# Mutating a nanobody against MIF-like protein mif-2

The target is MIF-like protein mif-2 from Strongyloidea, named by orthology to a C. elegans protein.

Target sequence, possibly a single domain: MNKPKSRILIEVYAGQRMTHGGSRNPVVAFKIESIGSLSAEDNIRHTEKITHLCQEVFHVPKDKVVISYFDMKPIHVGFNGTTVAAATL

Starting nanobody, numbered sequentially along the chain: QVQLQESGGGLVQAGGSLRLSCAASGRISILVFMAWFRQTPGKEREFVAAIFWSRGSTLYADSVKGRLTISRGNAKNTVSLQMNVLKPDDTAVYYCAADVFQDGDFDLYWGQGTQVTVSS

Co-folded model of the target and the binder:
């Protein structure tokens, strides 16, 4: 049985506004939701790539980049009026 | 693959304005951000500005804050850089970049660059 294609949603929250100097507030926050491609090993690789990019390219220090991973099951994703799980039955 | 095409570079007097544009084409699954960099001879490429596609959030280098504005263009997968109150120090080759997530990974693509020359 063919697997449905991965659905991925990447939201990036990047601040350019000065805050109250909270040292733990991220400058860049990623929210990554996907069915698949978010294994423990994948997330390590993604984190290394994203953090390196932010540091090298944007000069955002590592402690100001936060990434949240949400590895979704097909039952947790709704699209086109139904769940992904129901659409594959 | 993804191809990037810059346009809008040229010669301008100090204090003047220019608008750069860049269009991304090819196979693009998820566009993460588009950005502008610049480079003068003998120096490393310097970040200028980025816009993240999901929410339109922006980042700017401190050296350009308030003078340069990145925004999405009218056409699909297009970014613009509005450059105001230009200084001779802004003279550089400006490169467009796009970060794309596809096939389970992130890839960064670069344009060929466009020359901006600011005369005194």
């Amino acid at each position: 049985m063919n697997k449905p294609k991965s659905r991925i949603l990447i939201e990036v929250y990047a601040g350019q506004r000065m805050t109250h100097g909270g040292s733990r507030n991220p400058v860049v926050a990623f929210k990554i939701e996907s069915i698949g491609s978010l294994s423990a090993e994948d997330n390590i690789r993604h984190t290394e790539k994203i953090t390196h990019l932010c540091q090298e390219v944007f000069h955002v220090p590592k402690d100001k980049v936060v990434i949240s991973y949400f590895d979704m099951k097909p039952i947790h994703v709704g699209f086109n009026g139904t769940t992904v799980a129901a659409a594959t039955l | 693959q993804v191809q990037l095409q810059e346009s809008g570079g040229g010669l301008v007097q100090a204090g003047g304005s220019l608008r750069l544009s860049c269009a991304a084409s090819g196979r693009i699954s998820i566009l993460v951000f588009m950005a502008w960099f610049r480079q003068t001879p003998g120096k490393e490429r310097e970040f200028v500005a980025a816009i993240f596609w999901s929410r339109g959030s922006t980042l700017y280098a401190d050296s350009v804050k308030g003078r340069l504005t990145i925004s999405r263009g009218n056409a699909k997968n297009t970014v613009s850089l509005q450059m105001n109150v230009l200084k001779p120090d802004d003279t550089a080759v400006y490169y467009c970049a796009a970060d794309v997530f596809q096939d389970g990974d992130f890839d960064l693509y670069w344009g060929q660059g466009t020359q901006v020359t600011v005369s005194s």

All structures and binding effects here are computed, not measured.

## Step 1

Q: Binder D99, in CDR3, only grazes target L53. What does D99->W do?

A: Predicted affinity rises sharply, and this design becomes the parent, the basis for further mutations. W99 packs against helix residues I50 and L53 of the target, a greasy surface that probably suits an indole much better than a carboxylate.

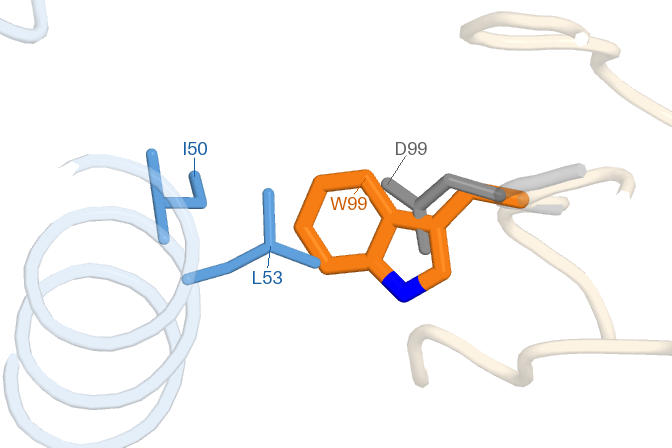
D99->W beside target I50 and L53, with the old side chain gray, the new one orange and target residues blue. These views use one predicted model apiece and draw its polar contacts as dashes; the text follows the consensus of the predictions, so the two can differ.

## Step 2

Q: CDR3's F101 lies against target I8, I10 and H46. How does F101->Y fare?

A: The prediction is essentially unchanged, so the parent stays. Tyrosine touches the same residues, and its hydroxyl apparently adds little.

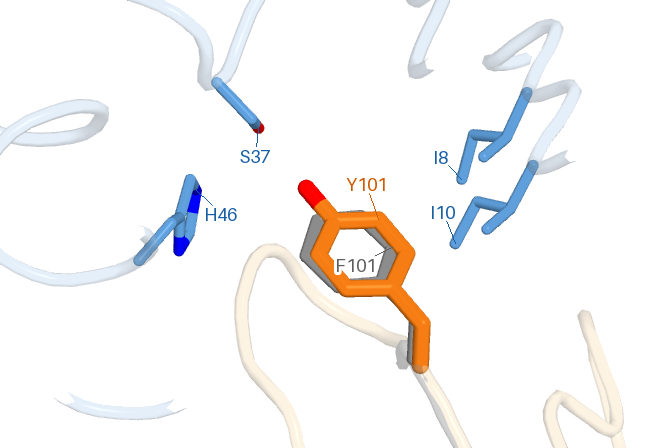
F101->Y with target I8, I10, S37 and H46.

## Step 3

Q: CDR2's S54 touches target E11 and hydrogen-bonds to the V12 backbone, while CDR3's F106 packs against target I10, H46 and I50. What about S54->L + F106->M?

A: The modelled interaction gets much weaker. L54 reaches target L9 and I10 but forfeits the hydrogen bond, and M106 loses I10 and H46. Either loss could be responsible.

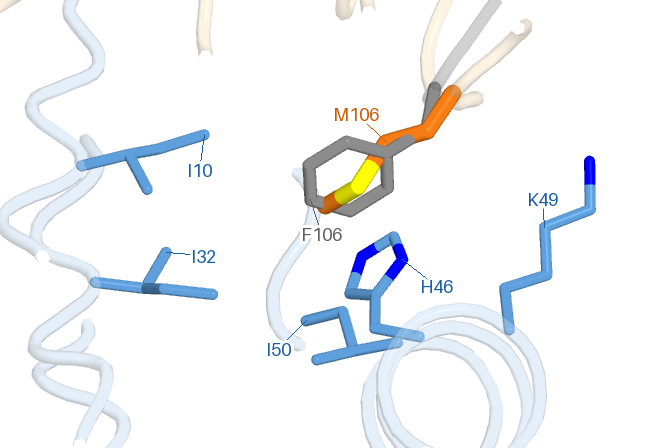
F106->M with target I10, I32, H46, K49 and I50.

## Step 4

Q: Binder S54 bonds to the target's V12 backbone, G104 skims target S37, R45 and H46, and D105 forms a salt bridge with target K49. What follows from S54->D + G104->L + D105->G?

A: This variant is expected to be a weaker binder. D54 keeps the hydrogen bond, L104 finds little to touch, and the salt bridge disappears. That loss may be the cost, as may placing an acid beside target E11.

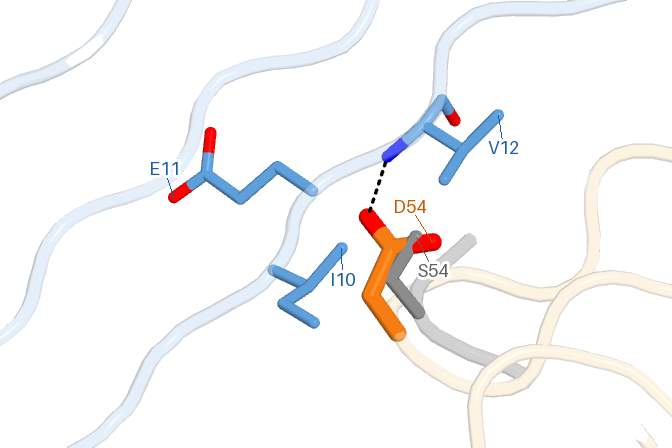
S54->D with target I10, E11 and V12.

## Step 5

Q: CDR2's F52 rests on target V12, A14 and F58, and CDR3's F101 on target I8, I10 and H46. What happens with F52->H + F101->N?

A: Predicted affinity falls steeply. No reliable bound arrangement emerges, so new contacts cannot be described. Making both hydrophobic contacts more polar at once is a plausible cause.

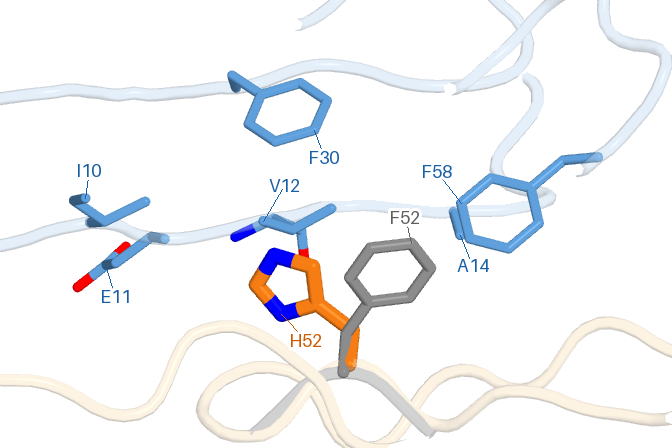
F52->H, laid onto the parent's pose, with target I10, E11, V12, A14, F30 and F58.

## Step 6

Q: CDR1's I30 touches target I8 and I10, and CDR2's S57 touches target A14. What is the effect of I30->Y + S57->D?

A: The pair is expected to help and enters the parent. Y30 spreads across target I8, L9 and I10, bonding to the I10 backbone, and D57 hydrogen-bonds to the target's A14 backbone. Binder G104 also gains a backbone bond to target R45. Pairing with exposed strand backbone may explain the gain, though the credit cannot be divided.

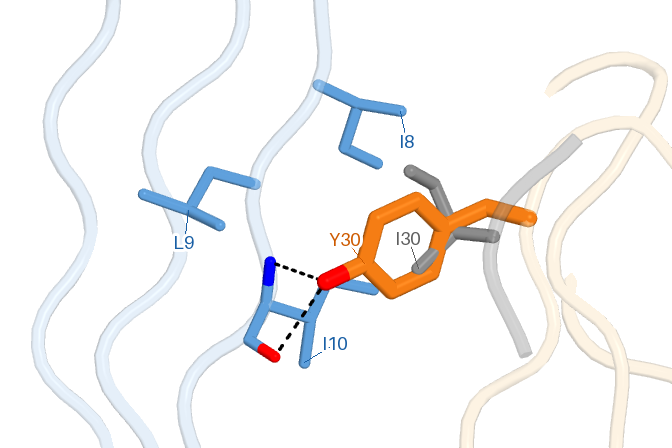
I30->Y with target I8, L9 and I10.

## Step 7

Q: Binder R55 leans on target Y13, G104 bonds through its backbone to target R45, and D107 has no lasting contact. Where does R55->H + G104->N + D107->P land?

A: It comes out level in the prediction and is not kept. H55 adds a hydrogen bond to target Y13, and N104 adds bonds to target D42 and H46. P107 stays clear of the target, while binder F106 loses its backbone bond to target K49. Gains and losses may cancel.

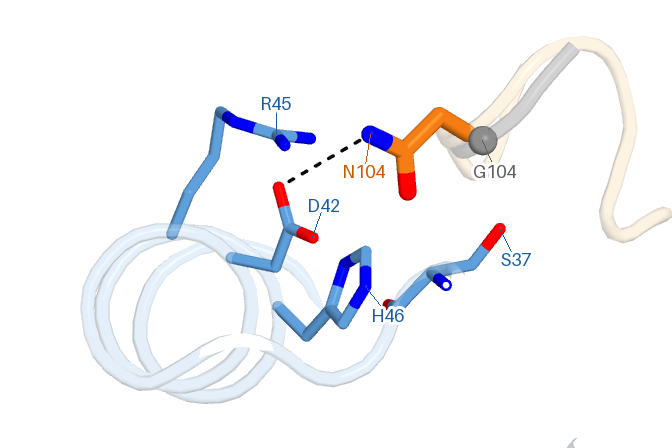
G104->N with target S37, D42, R45 and H46.

## Step 8

Q: Binder Y30 covers target I8 to I10, R55 touches target Y13, and L59 meets target A14 and F58. What comes of Y30->D + R55->A + L59->F?

A: The variant comes out far behind in the prediction. D30 retains only target I8, and A55 loses Y13. F59 reaches target V28, while binder F52 shifts from target A14 toward F30. A charge beside I8, lost packing or crowding in CDR2 could each contribute.

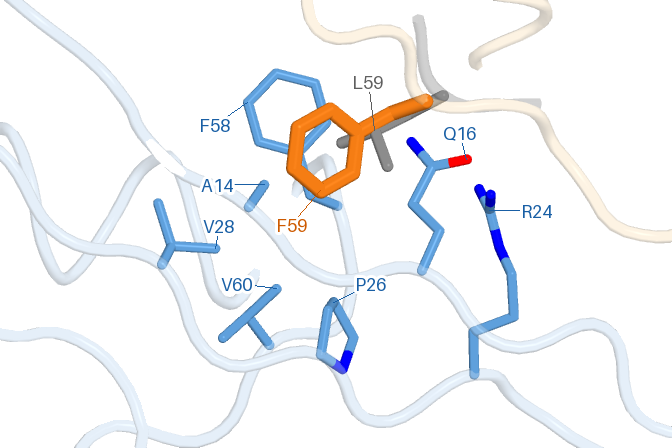
L59->F with target A14, Q16, R24, P26, V28, F58 and V60.

## Step 9

Q: Binder Y30 lies along target I8 to I10, and F52 spans target V12, A14 and F58. What does Y30->P + F52->V bring?

A: It is expected to hurt badly. P30 touches only target I8, V52 only V12, and binder D57 loses its bond to A14. Valine is probably too short for this patch, and proline may distort CDR1.

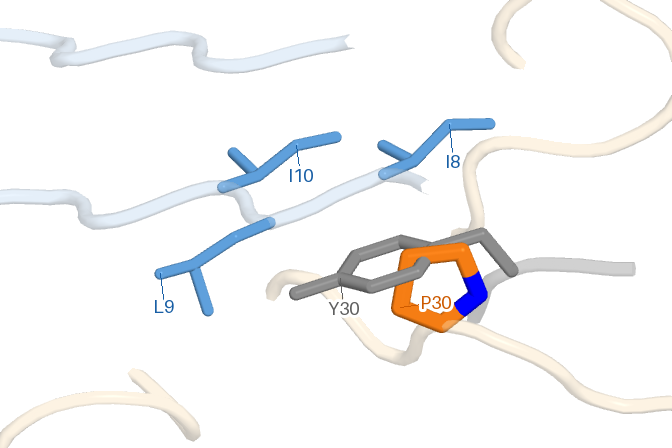
Y30->P with target I8, L9 and I10.

## Step 10

Q: CDR2's R55 packs against target Y13. What does R55->H do alone?

A: Predicted affinity holds steady, and the parent remains. H55 touches target E11 and Y13 and hydrogen-bonds to Y13, but these extra contacts bring no evident benefit.

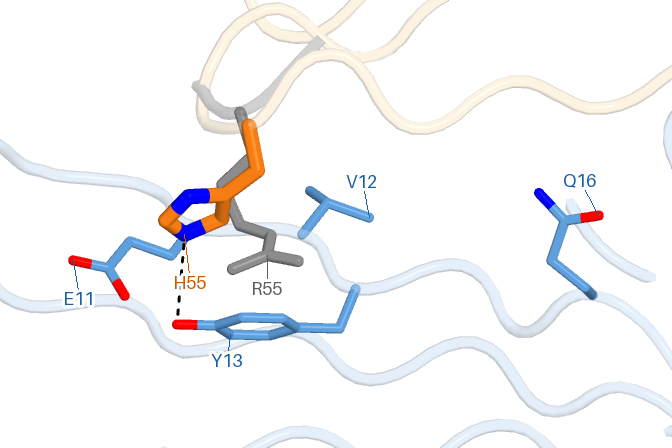
R55->H with target E11, V12, Y13 and Q16.

## Step 11

Q: Binder V32 touches target I10, F52 covers target V12, A14 and F58, and D57 bonds to the A14 backbone. How does V32->P + F52->D + D57->Q compare?

A: A far weaker binder is expected, and its placement is too uncertain to assign contacts. A carboxylate on the hydrophobic patch is a likely culprit, though the other mutations may share the blame.

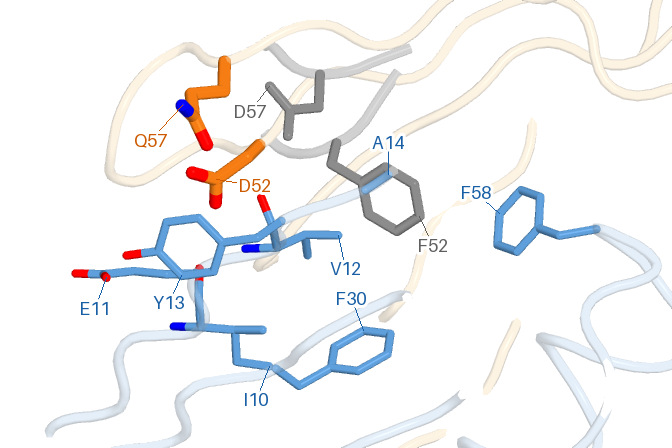
F52->D and D57->Q with target I10, E11, V12, Y13, A14, F30 and F58.

## Step 12

Q: Binder S29 (CDR1) and W53 (CDR2) make no persistent target contact, and G104 has a backbone bond to target R45. What results from S29->P + W53->E + G104->N?

A: The modelled interaction gets stronger, making this the new parent. N104 keeps the R45 bond, touches target S37 and hydrogen-bonds to D42 and H46, polar partners suited to an amide. It did the same in step 7 without a net gain, however, so P29 and E53 may matter indirectly, although neither holds the target.

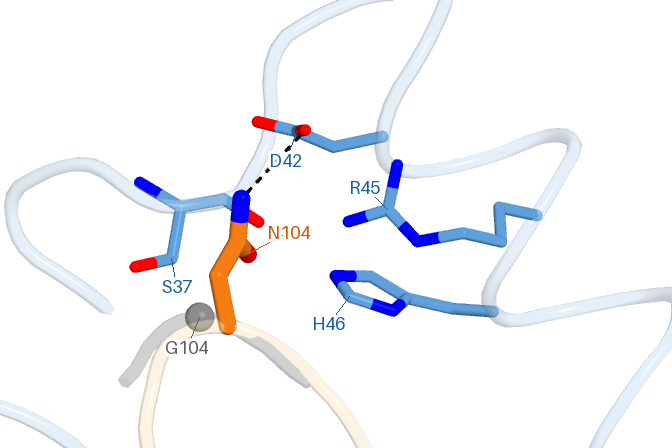
G104->N with target S37, D42, R45 and H46.

## Step 13

Q: Binder W99 now packs against target F30, I50 and L53. What about W99->Q?

A: Predicted affinity drops a long way. Q99 merely brushes L53, much as the original aspartate did. The site seems to need hydrophobic bulk, and simply being uncharged is not enough.

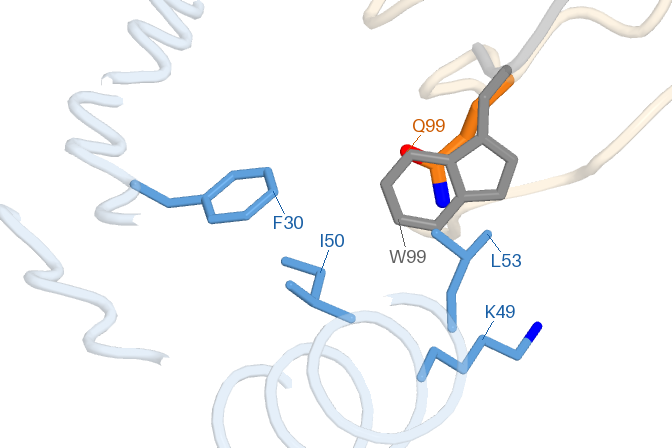
W99->Q with target F30, K49, I50 and L53.

## Step 14

Q: Binder F106 sits among target I10, H46, K49 and I50. How does F106->H turn out?

A: It comes out far behind in the prediction. H106 hydrogen-bonds to target H46, and binder D107 gains a salt bridge with K49, but packing on I10 and I50 is gone. The polar gains apparently cannot replace contact with those isoleucines.

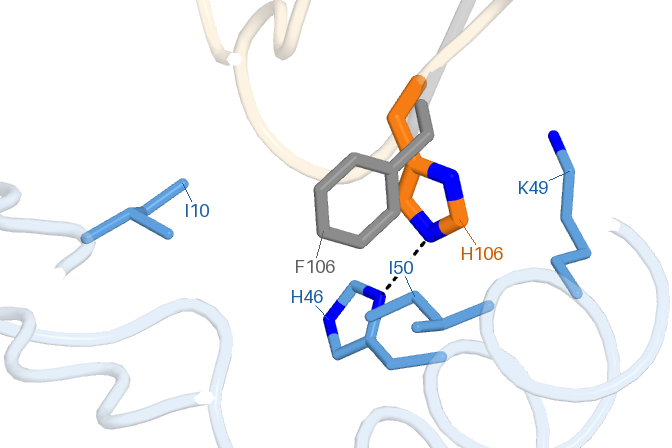
F106->H with target I10, H46, K49 and I50.

## Step 15

Q: Binder Y30 covers target I8 to I10 and bonds to the I10 backbone. What does the reversion Y30->I do?

A: The modelled interaction is about as strong as before, and Y30 stays. I30 touches only I8, so tyrosine's extra contacts seem dispensable here. This hints that D57 mattered in step 6, and that lost Y30 contacts alone do not explain steps 8 and 9.

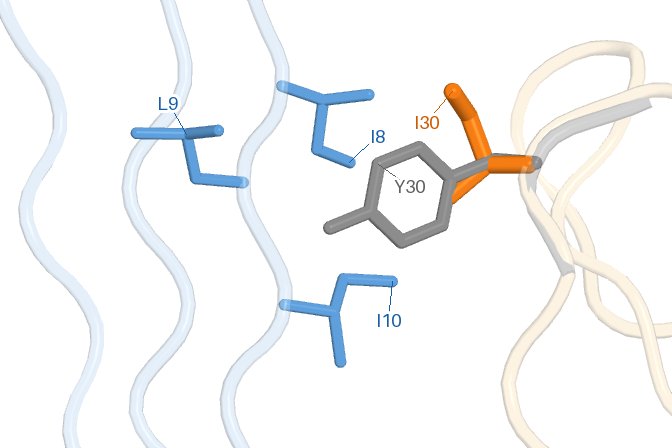
Y30->I with target I8, L9 and I10.

## Step 16

Q: Binder Y30 runs along target I8 to I10, and F101 touches target I8, I10, S37 and H46. What happens with Y30->F + F101->R?

A: Predicted affinity falls. Binder F30 keeps the packing without the hydrogen bond. R101 bonds to target H46 but loses S37, and binder W99 and F106 lose some packing. Given step 15, the charged arginine beside the target's isoleucines is the likelier cause.

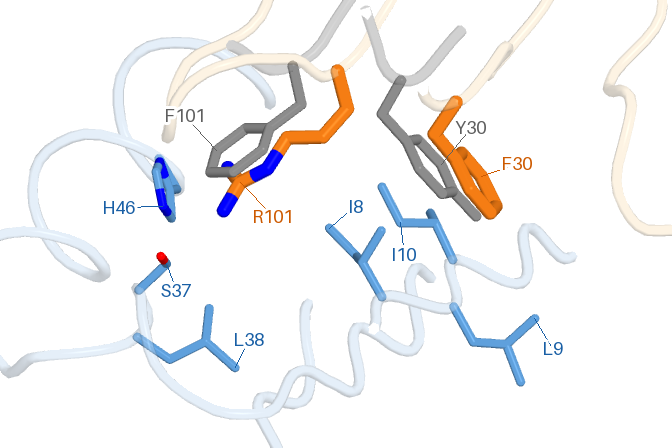
Y30->F and F101->R with target I8, L9, I10, S37, L38 and H46.

## Step 17

Q: Binder Y30 meets target I8 to I10, D57 bonds to target A14, and F106 contacts target I10, H46, K49 and I50. What follows from Y30->L + D57->E + F106->L?

A: The combination is expected to hurt severely. L30 still touches target I8 and I10, and E57 keeps the A14 bond, but L106 packs only against I50. Binder F52 and W99 also lose contacts. As with methionine and histidine, position 106 no longer reaches I10, which may explain much of the drop.

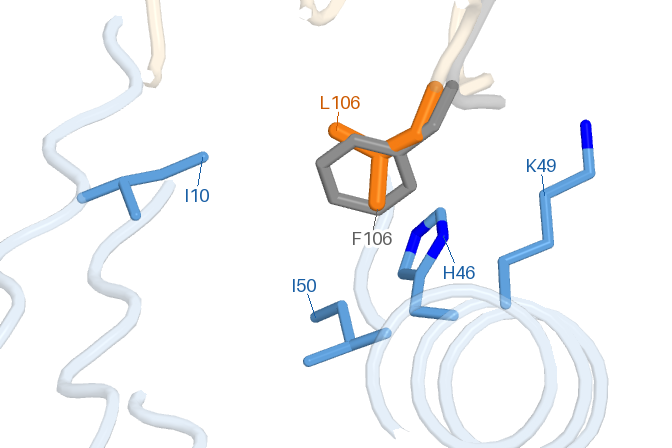
F106->L with target I10, H46, K49 and I50.

## Step 18

Q: Binder F52 bridges target V12, A14 and F58. What does F52->I do?

A: It is expected to be a weaker binder, so the parent stands. I52 touches only V12, and binder D57 and F106 lose some packing. Isoleucine is hydrophobic but probably lacks the ring's reach.

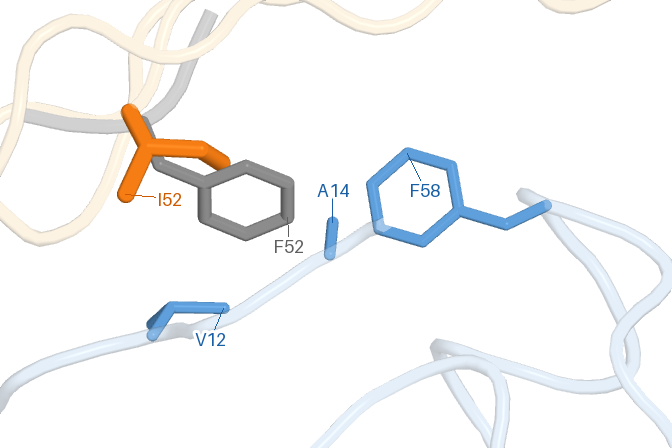
F52->I with target V12, A14 and F58.

## What this target wants

The best design comes from step 12 and is expected to bind far more strongly than the start. It carries S29->P + I30->Y + W53->E + S57->D + D99->W + G104->N.

Final sequence: QVQLQESGGGLVQAGGSLRLSCAASGRIPYLVFMAWFRQTPGKEREFVAAIFESRGDTLYADSVKGRLTISRGNAKNTVSLQMNVLKPDDTAVYYCAAWVFQDNDFDLYWGQGTQVTVSS

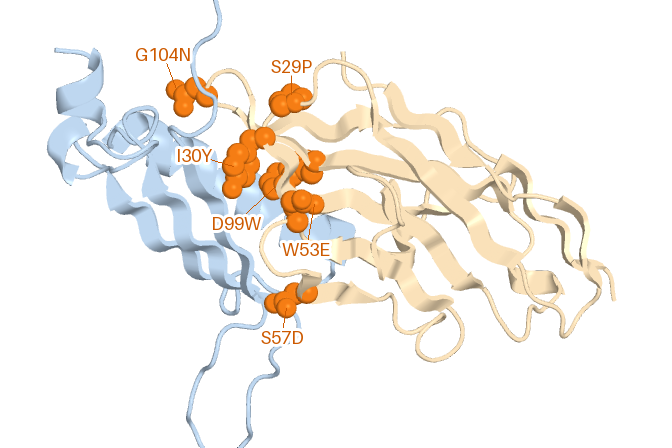
The final complex, with the target pale blue, the binder pale orange and side chains that differ from the start as orange spheres.

The predictions favor large aromatic side chains on the target's hydrophobic strand and helix surfaces. Binder W99 covers target F30, I50 and L53, F106 reaches target I10 and I50, and F52 spans target V12, A14 and F58. Position 101 accepts phenylalanine or tyrosine. Binder F33, F37, F47 and A50 pack around target L53, V57 and F58 but are untested.

Around this core, the favored design has polar contacts: binder S54 and D57 with the target's V12 and A14 backbone, N104 with target D42 and H46, and D105 with target K49. Their individual worth is uncertain. Position 30 tolerates tyrosine or isoleucine, and position 55 arginine or histidine.

The predictions argue against shrinking the aromatics at binder positions 52, 99 and 106, putting polar or charged groups on the hydrophobic patches, or trading that packing for extra hydrogen bonds.